# Reading a designed interface on L-threonylcarbamoyladenylate synthase

An isoleucine, followed directly by a tyrosine and a proline, gives this binding site its greasy centre. Around it lie serines, a cysteine, an asparagine and a pair of neighbouring glutamates, so a binder here has to satisfy oil and charge side by side. The target is L-threonylcarbamoyladenylate synthase from a Marinimicrobia bacterium, possibly a single domain of it; this enzyme family takes part in a universal modification of transfer RNA. Nobody has measured binding for any design below: structures and outcomes alike are computed predictions.

Target sequence: MNDIIKNWKATDSVSISCSILEEGGVIVYPTDTIYGFGCDATNEHAIKKINLIKRRQTPISVMAPSGTNIQNWLNVEKKHKNRILKKVFSSDTYIVPIKNNIVSKLILGDDRSLGIRKPNHQFCTQLSAIYPNPITTTSVNRTGEPSLKDPKLIYQKFKGEIDLIIEDGTLNNKGSKIYKYDRGKFICLRS

Starting binder, a minibinder of 65 residues: DEDEKKYENYFKYKKERFETFKKAKKELEENPKVKPGETKSVDLEQRDGDGKVIKVFKVVMVKKN

Computed backbone of the complex, before any changes:
């Protein structure tokens, strides 16, 4: 029986996700594009679990938190902050410089940049409005393999390595576009 | 200064809201009169930087074993 799989509309889907994240667990959850691995982005032990699952250490993005102004995360000139804020609350991923102590350095790029996106999915909106720390988002796969789209296949592959799957059926969309902030401009890294 | 304090207040209120959630979850899990599988809800308040409640959302919890 798939006792770690819950539909995203289940009554307690957000509350149990919060409890698992706080305990340093790893969840799989739906977005508007593909499934993601989530953990508390300030918890280095949880991040290392995701790195072991994915079989490499790479920068990891986070969700833009719903209902929270993140102007004080940004390590950019004041004149650029408003434009950057509009972008990071879009559905695409924007890699931007951030201040110290926002997330673990384990998920930052070499230039202290962080990928941020707002998934257009009500589960993500509800979870990020309630959970106080940034939550990771990265594709559900071993590095070098295609991302998994079907929650039953995700369960079969990862059931011994993850604590919860929040499912919304098969997700068939492309992953988000990725842009990187560079000296006042956004450069497209993935369209 | 004033803008920085408002941003700090957003974070403070979000932390307080989550502490309210955790307290409610603990009370539910420790209540021997509630059977596993039963539900309870808690109302959580979203506040702006001045402390004004701008949204109330309801979070439902299910007691574990």
């Amino acid at each position: 029986m798939n006792d770690i799989i819950k539909n995203w509309k289940a009554t307690d889907s957000v509350s149990i996700s919060c409890s698992i994240l706080e305990e340093g667990g790893v969840i799989v959850y739906p977005t508007d594009t593909i499934y993601g691995f989530g953990c508390d982005a300030t918890n280095e032990h949880a991040i290392k679990k995701i790195n072991l699952i994915k079989r490499r250490q790479t920068p990891i993005s986070v969700m833009a938190p719903s209902g929270t102004n993140i102007q004080n995360w940004l390590n950019v000139e004041k004149k650029h902050k408003n434009r950057i804020l509009k972008k990071v609350f879009s559905s695409d991923t924007y890699i931007v410089p951030i201040k110290n102590n926002i997330v673990s350095k384990l998920i930052l790029g070499d230039d202290r940049s962080l990928g941020i996106r707002k998934p257009n999915h009500q589960f993500c909106t509800q979870l990020s409005a309630i959970y106080p720390n940034p939550i990771t988002t990265t594709s559900v796969n071993r590095t070098g393999e295609p991302s998994l789209k079907d929650p039953k296949l995700i369960y079969q592959k990862f059931k011994g390595e993850i604590d919860l799957i929040i499912e919304d059926g098969t997700l068939n969309n492309k992953g988000s576009k990725i842009y990187k902030y560079d000296r006042g401009k956004f450069i497209c890294l993935r369209s | 200064d004033e803008d920085e304090k408002k941003y700090e207040n957003y974070f403070k209120y979000k932390k307080e809201r989550f502490e309210t959630f955790k307290k409610a979850k603990k009370e539910l899990e420790e209540n021997p009169k509630v059977k596993p599988g039963e539900t309870k809800s808690v109302d959580l308040e979203q506040r702006d930087g001045d402390g004004k409640v701008i949204k109330v959302f309801k979070v439902v919890m299910v007691k574990k074993n």

The isoleucine is Ile130 of the target, followed by Tyr131 and Pro132. In the starting model, helix 1 of the binder brings Phe18 and Phe21 to the site, with Lys14, Arg17 and Lys22 nearby. Two strands add Leu44, Gln46, Phe57, Val59, Val60 and Val62. Each trial below edits the best design so far, called the reference, and an edit is carried forward only if the reference is replaced.

## Trial 1: F21H

Phe21 sits on helix 1 of the binder, where it packs against Ser15 and Cys18 of the target. The edit swaps its ring for the smaller, more polar ring of histidine.

Here F21H is predicted to lower binding, and by a large margin, so the reference stays as it was. His21 forms a hydrogen bond with Ser15 and still packs on it, but contact with Cys18 is gone. Binder residue Lys25 gains a hydrogen bond to Ser19, while Phe18 loses its packing on Ile130. The likely reason is that one polar contact does not repay the lost greasy surface.

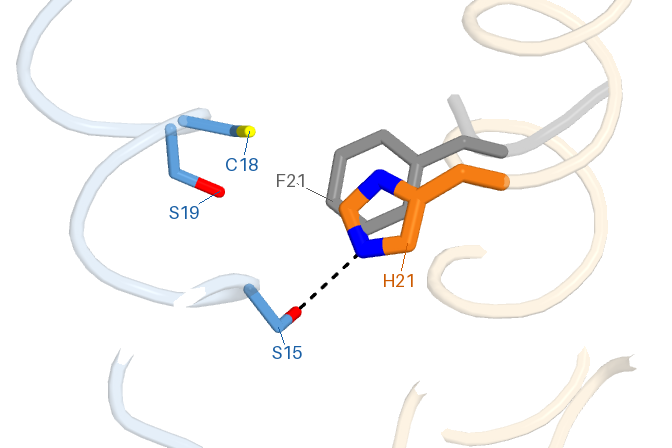
Close-up of F21H with target residues Ser15, Cys18 and Ser19; the old side chain is gray, the new one orange and the target's residues blue. In every panel, a dashed line is a polar contact in that particular model; the discussion ignores those that don't recur across predictions.

## Trial 2: K22H

Lys22, next along helix 1, packs on Glu22 of the target and forms a salt bridge with it. The two share a number but belong to different chains. The edit puts histidine in place of the lysine.

Against the reference, K22H is predicted to leave a much poorer binder, and it is not kept. His22 only grazes Glu22, and the salt bridge is gone. New hydrogen bonds from Lys25 to Ser19 and from Gln46 to the backbone of Ser66 do not make up for it. Histidine is mostly uncharged at neutral pH, so the loss of a dependable positive charge opposite Glu22 is the probable cause.

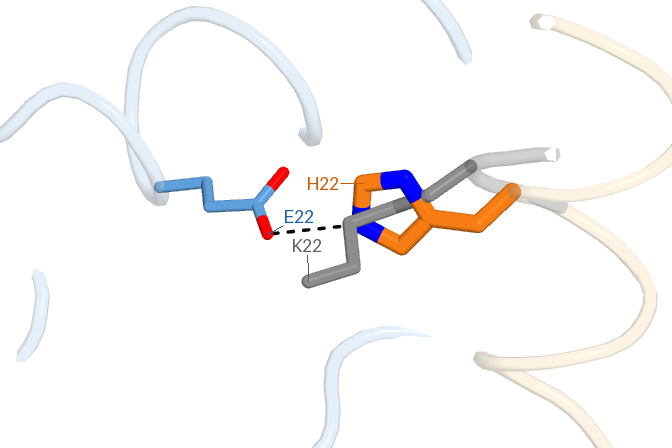
Close-up of K22H with target residue Glu22.

## Trial 3: V60Q

Val60 lies on strand 2 of the binder. Its side chain packs on Thr11 of the target, and its backbone hydrogen-bonds to Ser15. The edit exchanges a greasy side chain for a longer, polar one.

Annotation for the binder: V60Q is predicted to make it bind the target about as well as before, and the reference is unchanged. Gln60 keeps both the packing on Thr11 and the backbone hydrogen bond, though neighbouring Val59 no longer packs on Ser15. A backbone bond does not depend directly on side-chain identity, which may be why the change is tolerated.

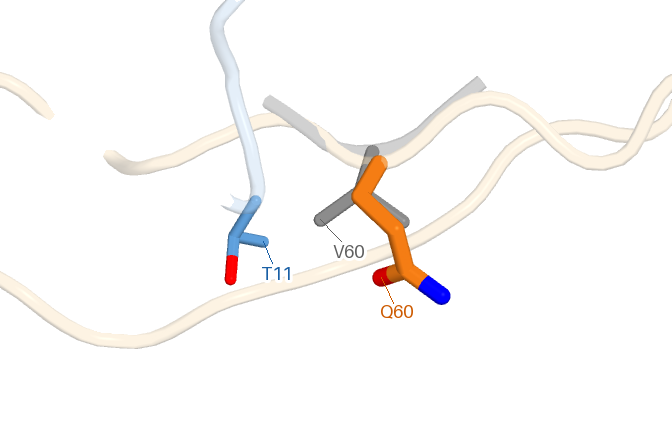
Close-up of V60Q with target residue Thr11.

## Trial 4: F18L

Phe18, on helix 1, has the broadest set of contacts in the starting design: Cys18, Glu22, Ile130, Tyr131 and Pro132 of the target. The edit keeps the position greasy but replaces the aromatic ring with leucine's smaller, branched chain.

Carrying F18L, the binder is predicted to bind far worse than the reference, which therefore stands. The model does not place this variant reliably on the target, so its new contacts cannot be read. Leucine is still hydrophobic, so greasiness alone seems not to be enough; the size and ring of phenylalanine probably matter.

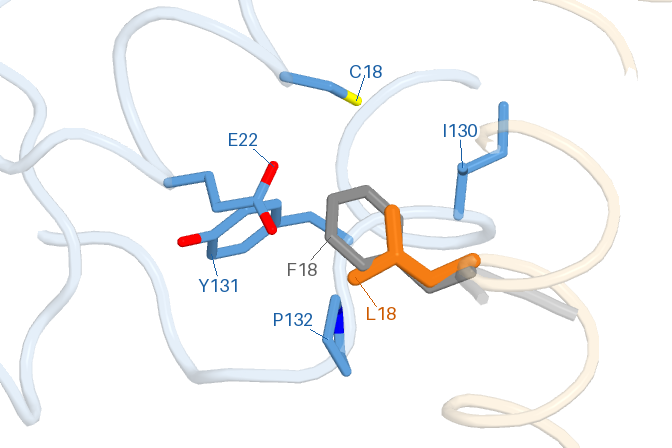
Close-up of F18L with target residues Cys18, Glu22, Ile130, Tyr131 and Pro132.

## Trial 5: F18Q

The same Phe18, with the same five target neighbours, now becomes glutamine, which is polar and has no ring.

Think of F18Q as a steep predicted downgrade to binding; it is dropped. Again there is no trustworthy placement from which to read contacts. Glutamine gives up the aromatic ring, as leucine did, and adds polarity beside Ile130 and Pro132, a likely poor match.

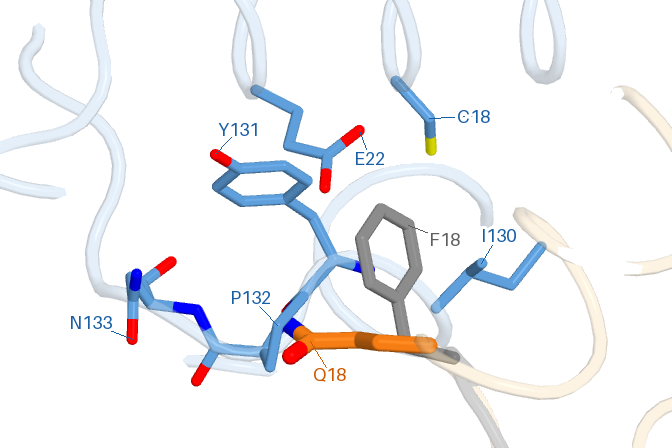
F18Q laid onto the earlier design's pose, with target residues Cys18, Glu22, Ile130, Tyr131, Pro132 and Asn133.

## Trial 6: K14L and K64F

Two edits arrive together. Lys14, on helix 1, hydrogen-bonds to Thr68 and to the backbone of Ser128 and Tyr131, and it packs on Ala129 and Pro132. Lys64, in the loop near the binder's end, has no lasting contact with the target. They become leucine and phenylalanine.

Here K14L with K64F is predicted to lower binding, clearly though not drastically, and neither edit is carried forward. Leu14 packs on Ile130 and Pro132 but makes none of the lysine's hydrogen bonds. Phe64 still finds no steady partner, while binder residue Phe11 picks up packing on Pro65. Losing those polar contacts plausibly hurts, but the pair was not separated, so the blame cannot be assigned.

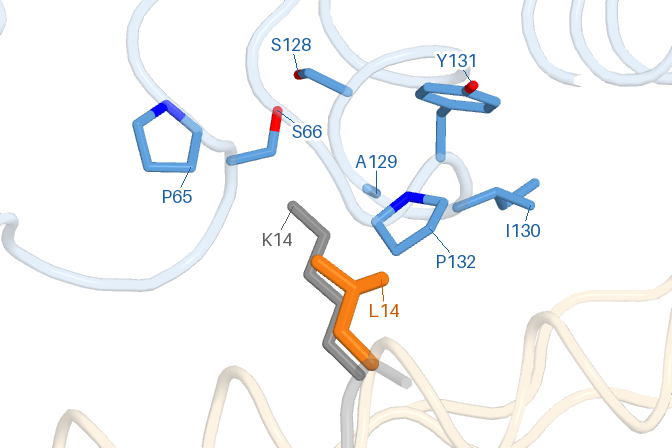
Close-up of K14L with target residues Pro65, Ser66, Ser128, Ala129, Ile130, Tyr131 and Pro132.

## Trial 7: F18A

Phe18 is edited once more, this time to alanine, which keeps almost nothing of the side chain that meets Cys18, Glu22, Ile130, Tyr131 and Pro132.

Against the reference, F18A is predicted to leave a far poorer binder, so the phenylalanine remains. The variant's position on the target is too uncertain for contacts to be described. Alanine is simply small, and the loss of bulk fits the pattern seen with leucine and glutamine: none of the three supplies a large aromatic ring.

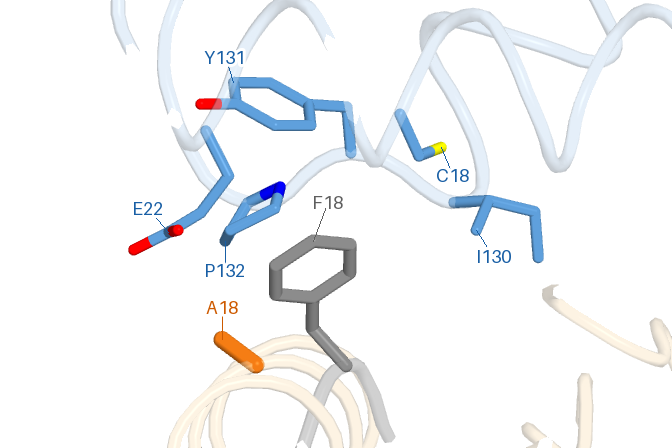
Close-up of F18A with target residues Cys18, Glu22, Ile130, Tyr131 and Pro132.

## Trial 8: E4D and I54L

This is another pair. Glu4, near the start of helix 1, and Ile54, on strand 2, both lack steady contact with the target. Each edit is conservative: aspartate keeps the negative charge on a shorter chain, and leucine keeps the hydrophobic character.

Annotation for the binder: E4D with I54L is predicted to make it bind the target better, and the pair becomes part of the new reference. Asp4 comes only loosely near Asn72 and Lys99, and Leu54 still has no steady contact. These contacts do not explain the gain, and the trial cannot say which edit provides it.

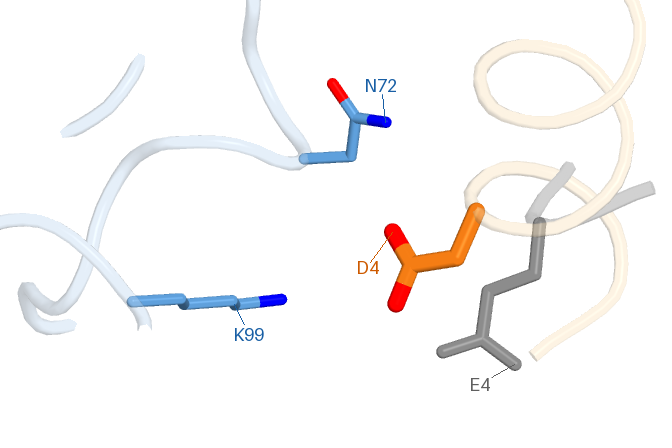
Close-up of E4D with target residues Asn72 and Lys99.

## Trial 9: Q46L

Gln46, on strand 1, touches Ser66 and Gly67 of the target only lightly in the new reference. The edit replaces its polar side chain with a greasy one of similar size.

Carrying Q46L, the binder is predicted to bind worse than the reference, and the glutamine is kept. Leu46 just brushes Gly67, and Lys14 loses its packing on Ala129. Leucine's side chain cannot hydrogen-bond, which may be a handicap beside this polar loop.

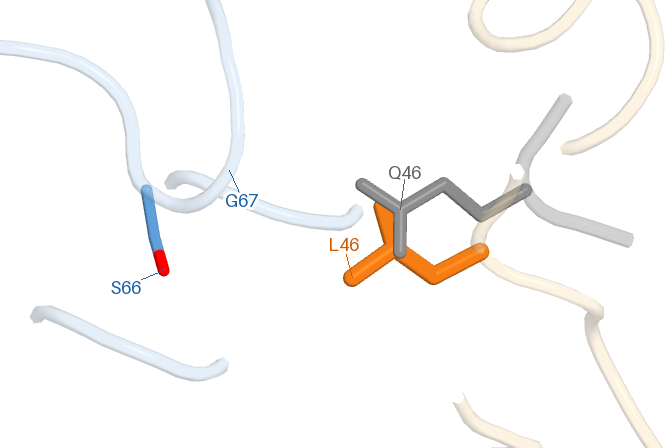
Close-up of Q46L with target residues Ser66 and Gly67.

## Trial 10: F11M

Phe11, on helix 1, packs on Pro65 and Thr68 of the target. Methionine in its place is still hydrophobic, but flexible and without a ring.

Think of F11M as a predicted upgrade to binding; it joins the reference. Oddly, Met11 makes less contact than the phenylalanine did, with only a light touch on Pro132. The contacts therefore do not account for the gain.

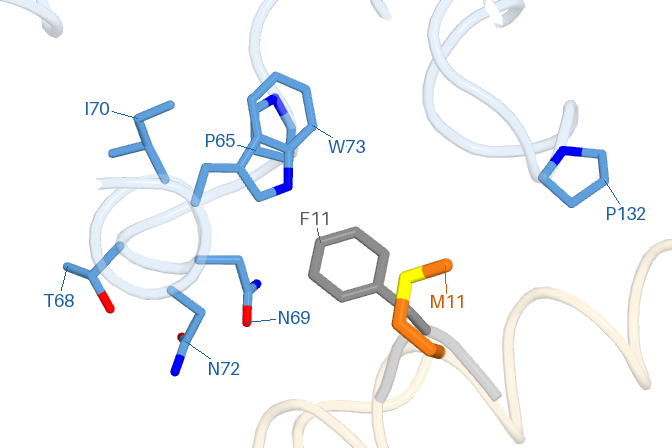
Close-up of F11M with target residues Pro65, Thr68, Asn69, Ile70, Asn72, Trp73 and Pro132.

## Trial 11: T39S

Thr39, on strand 1, has no steady contact with the target. Serine keeps the hydroxyl group and drops one methyl.

Here T39S is predicted to keep binding about steady, and the reference does not change. Ser39 has no steady contact either. A small edit away from the interface would be expected to matter little.

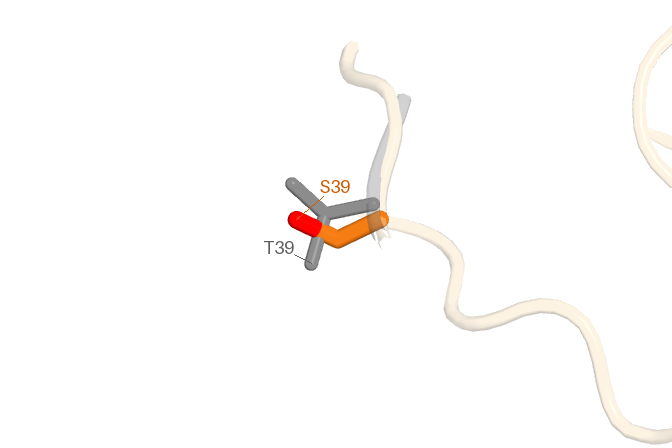
Close-up of T39S, with no target residue close enough to be drawn.

## Trial 12: F21M and K64E

Phe21, packed on Ser15 and Cys18, is edited again, this time to methionine. Alongside it, Lys64, which has no steady partner on the target, becomes glutamate and reverses its charge.

Against the reference, F21M with K64E is predicted to leave a poorer binder, and both edits are set aside. Met21 keeps Ser15 and Cys18 and even adds Ile130, so its own contacts do not show a loss. Glu64, however, sits near Asp12 of the target, and two negative charges repel. That may contribute, but the trial does not separate the two edits.

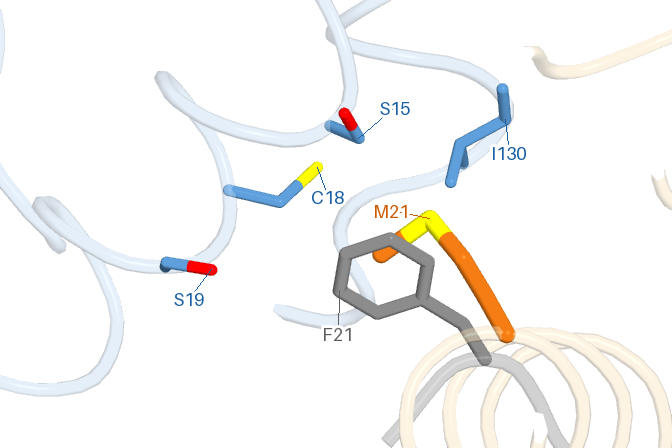
Close-up of F21M with target residues Ser15, Cys18, Ser19 and Ile130.

## Trial 13: R17M

Arg17, on helix 1 beside the crucial-looking Phe18, hydrogen-bonds to the backbone of Ala129. The edit gives up both its charge and that bond for a flexible, greasy chain.

Annotation for the binder: R17M is predicted to make it bind the target better, and the edit enters the reference. Met17 packs on Ile130 instead. Matching a hydrophobic side chain to the greasy centre of the site probably outweighs the lost hydrogen bond.

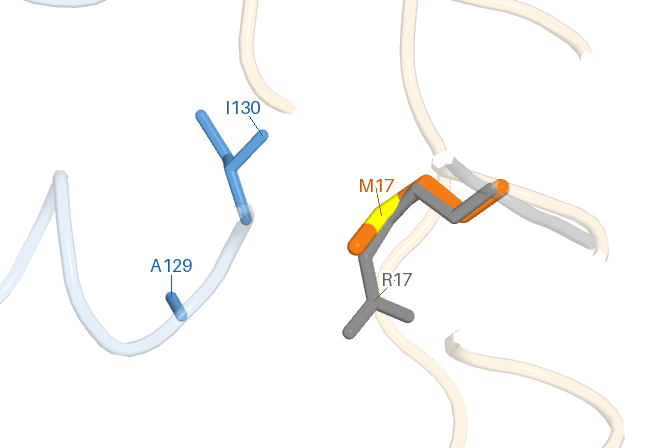
Close-up of R17M with target residues Ala129 and Ile130.

## Trial 14: M61S

Met61, on strand 2, only skims Ser15 of the target. Serine is smaller and polar.

Carrying M61S, the binder is predicted to bind much like the reference, which is retained. Ser61 gains a hydrogen bond to Ser15, but the backbone of neighbouring Val60 loses its own bond to that residue. One polar contact seems to be traded for another.

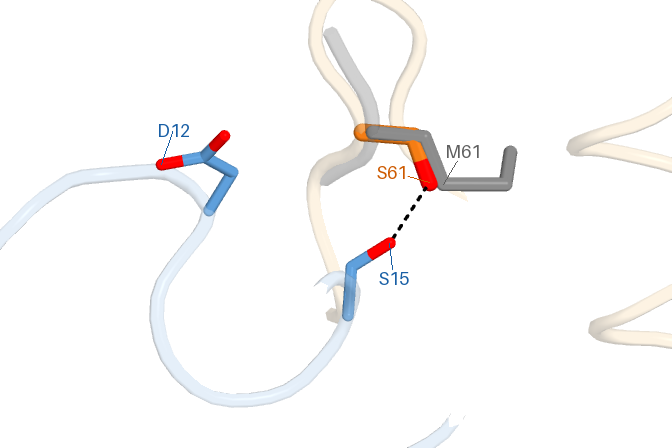
Close-up of M61S with target residues Asp12 and Ser15.

## Trial 15: D4E

Asp4, brought in by trial 8, now hydrogen-bonds to Asn72 of the target. The edit restores the original glutamate, one carbon longer.

Think of D4E as a roughly neutral edit for binding, by prediction; the aspartate stays. Glu4 has no steady contact, so the bond to Asn72 appears to be worth little. This also hints that aspartate may not be the main source of the gain in trial 8, although the rest of the binder has changed since then.

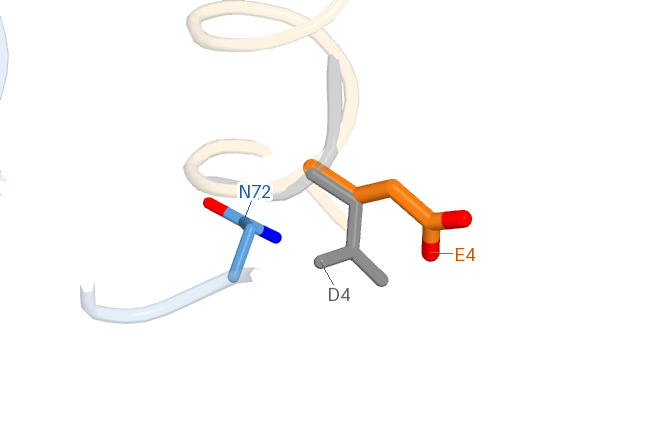
Close-up of D4E with target residue Asn72.

## Trial 16: K15I

Lys15, on helix 1, has no steady contact with the target. Isoleucine removes its charge and makes the position greasy.

Here K15I is predicted to hold binding about level, and it is not adopted. Ile15 makes only glancing contact with Pro132, probably too little to change the balance.

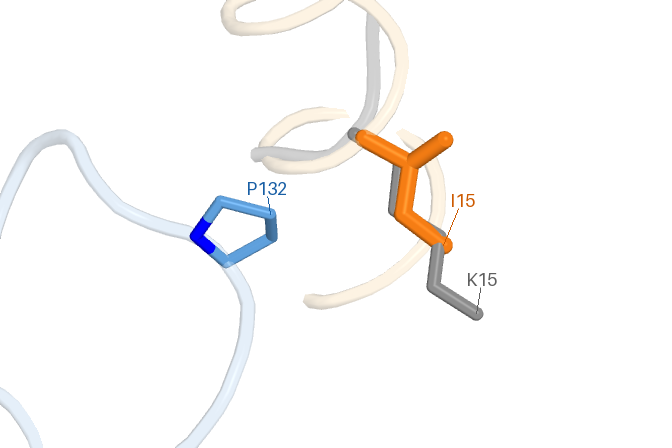
Close-up of K15I with target residue Pro132.

## Trial 17: F21Y and L44M

Phe21, still packed on Ser15 and Cys18, becomes tyrosine, which keeps the ring and adds a hydroxyl. At the same time Leu44, on strand 1 and packed on Ile130, becomes methionine.

Against the reference, F21Y with L44M is predicted to leave a far poorer binder, and neither edit is kept. Tyr21 hydrogen-bonds to Ser15, through both its side chain and its backbone, yet loses Cys18. Met44 still packs on Ile130. The added polar group at position 21 is a plausible culprit, as with histidine, but the pairing leaves this unproven.

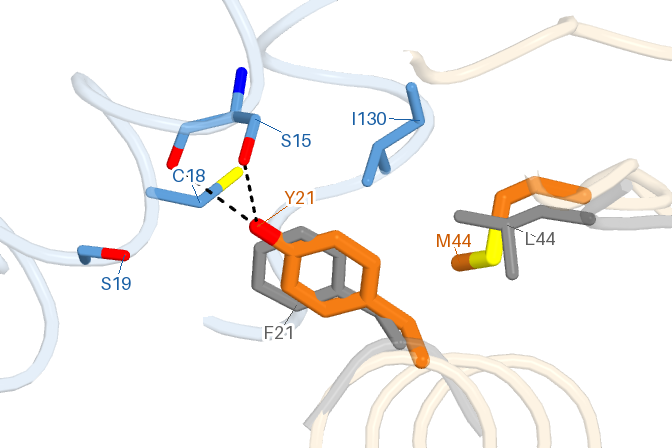
Close-up of F21Y and L44M with target residues Ser15, Cys18, Ser19 and Ile130.

## The final design

The best design is the reference left standing after trial 13. It carries E4D, F11M, R17M and I54L, and it is predicted to bind far better than the starting binder.

Final binder sequence: DEDDKKYENYMKYKKEMFETFKKAKKELEENPKVKPGETKSVDLEQRDGDGKVLKVFKVVMVKKN

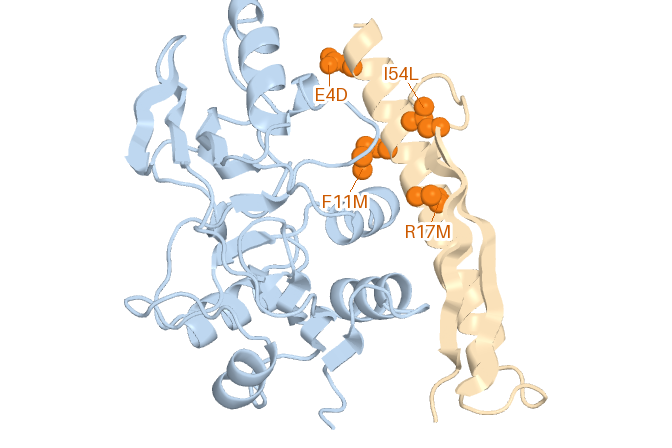
The whole final complex, target pale blue and binder pale orange, with the side chains that differ from the start as orange spheres.

## What this target wants from a binder

The predictions favor a greasy core set around Ile130, with charge and polarity placed at its edges. Position 18 of the binder is the clearest case: it wants phenylalanine, since leucine, glutamine and alanine all fare far worse. Position 21 also favors phenylalanine against Ser15 and Cys18. Histidine alone is strongly unfavorable there, while methionine and tyrosine were tried only alongside other edits. Position 17 favors methionine over arginine, and Leu44 and Phe57 also pack on Ile130 in the final model.

At the edges, position 22 favors lysine, whose positive charge answers Glu22. Lysine at position 14 looks worth keeping for its hydrogen bonds to the backbone of Ser128 and Tyr131, though its only replacement came with a second edit. Position 46 favors glutamine over leucine beside Ser66 and Gly67.

Other positions are more forgiving. Position 60 accepts valine or glutamine, and positions 4, 15, 39 and 61 each tolerate the single swap tried in the later designs. Methionine at position 11 is favored for reasons the contacts do not reveal, and the gain from E4D with I54L remains shared between them.

What to avoid, then, is shrinking or polarizing the phenylalanine at 18, putting histidine at 21, and giving up the positive charge at 22. A negative charge near Asp12 is also a reasonable thing to avoid, though that suspicion rests on a paired edit. A new hydrogen bond is not a gain in itself: the predictions repeatedly show one appearing while binding stays level or falls.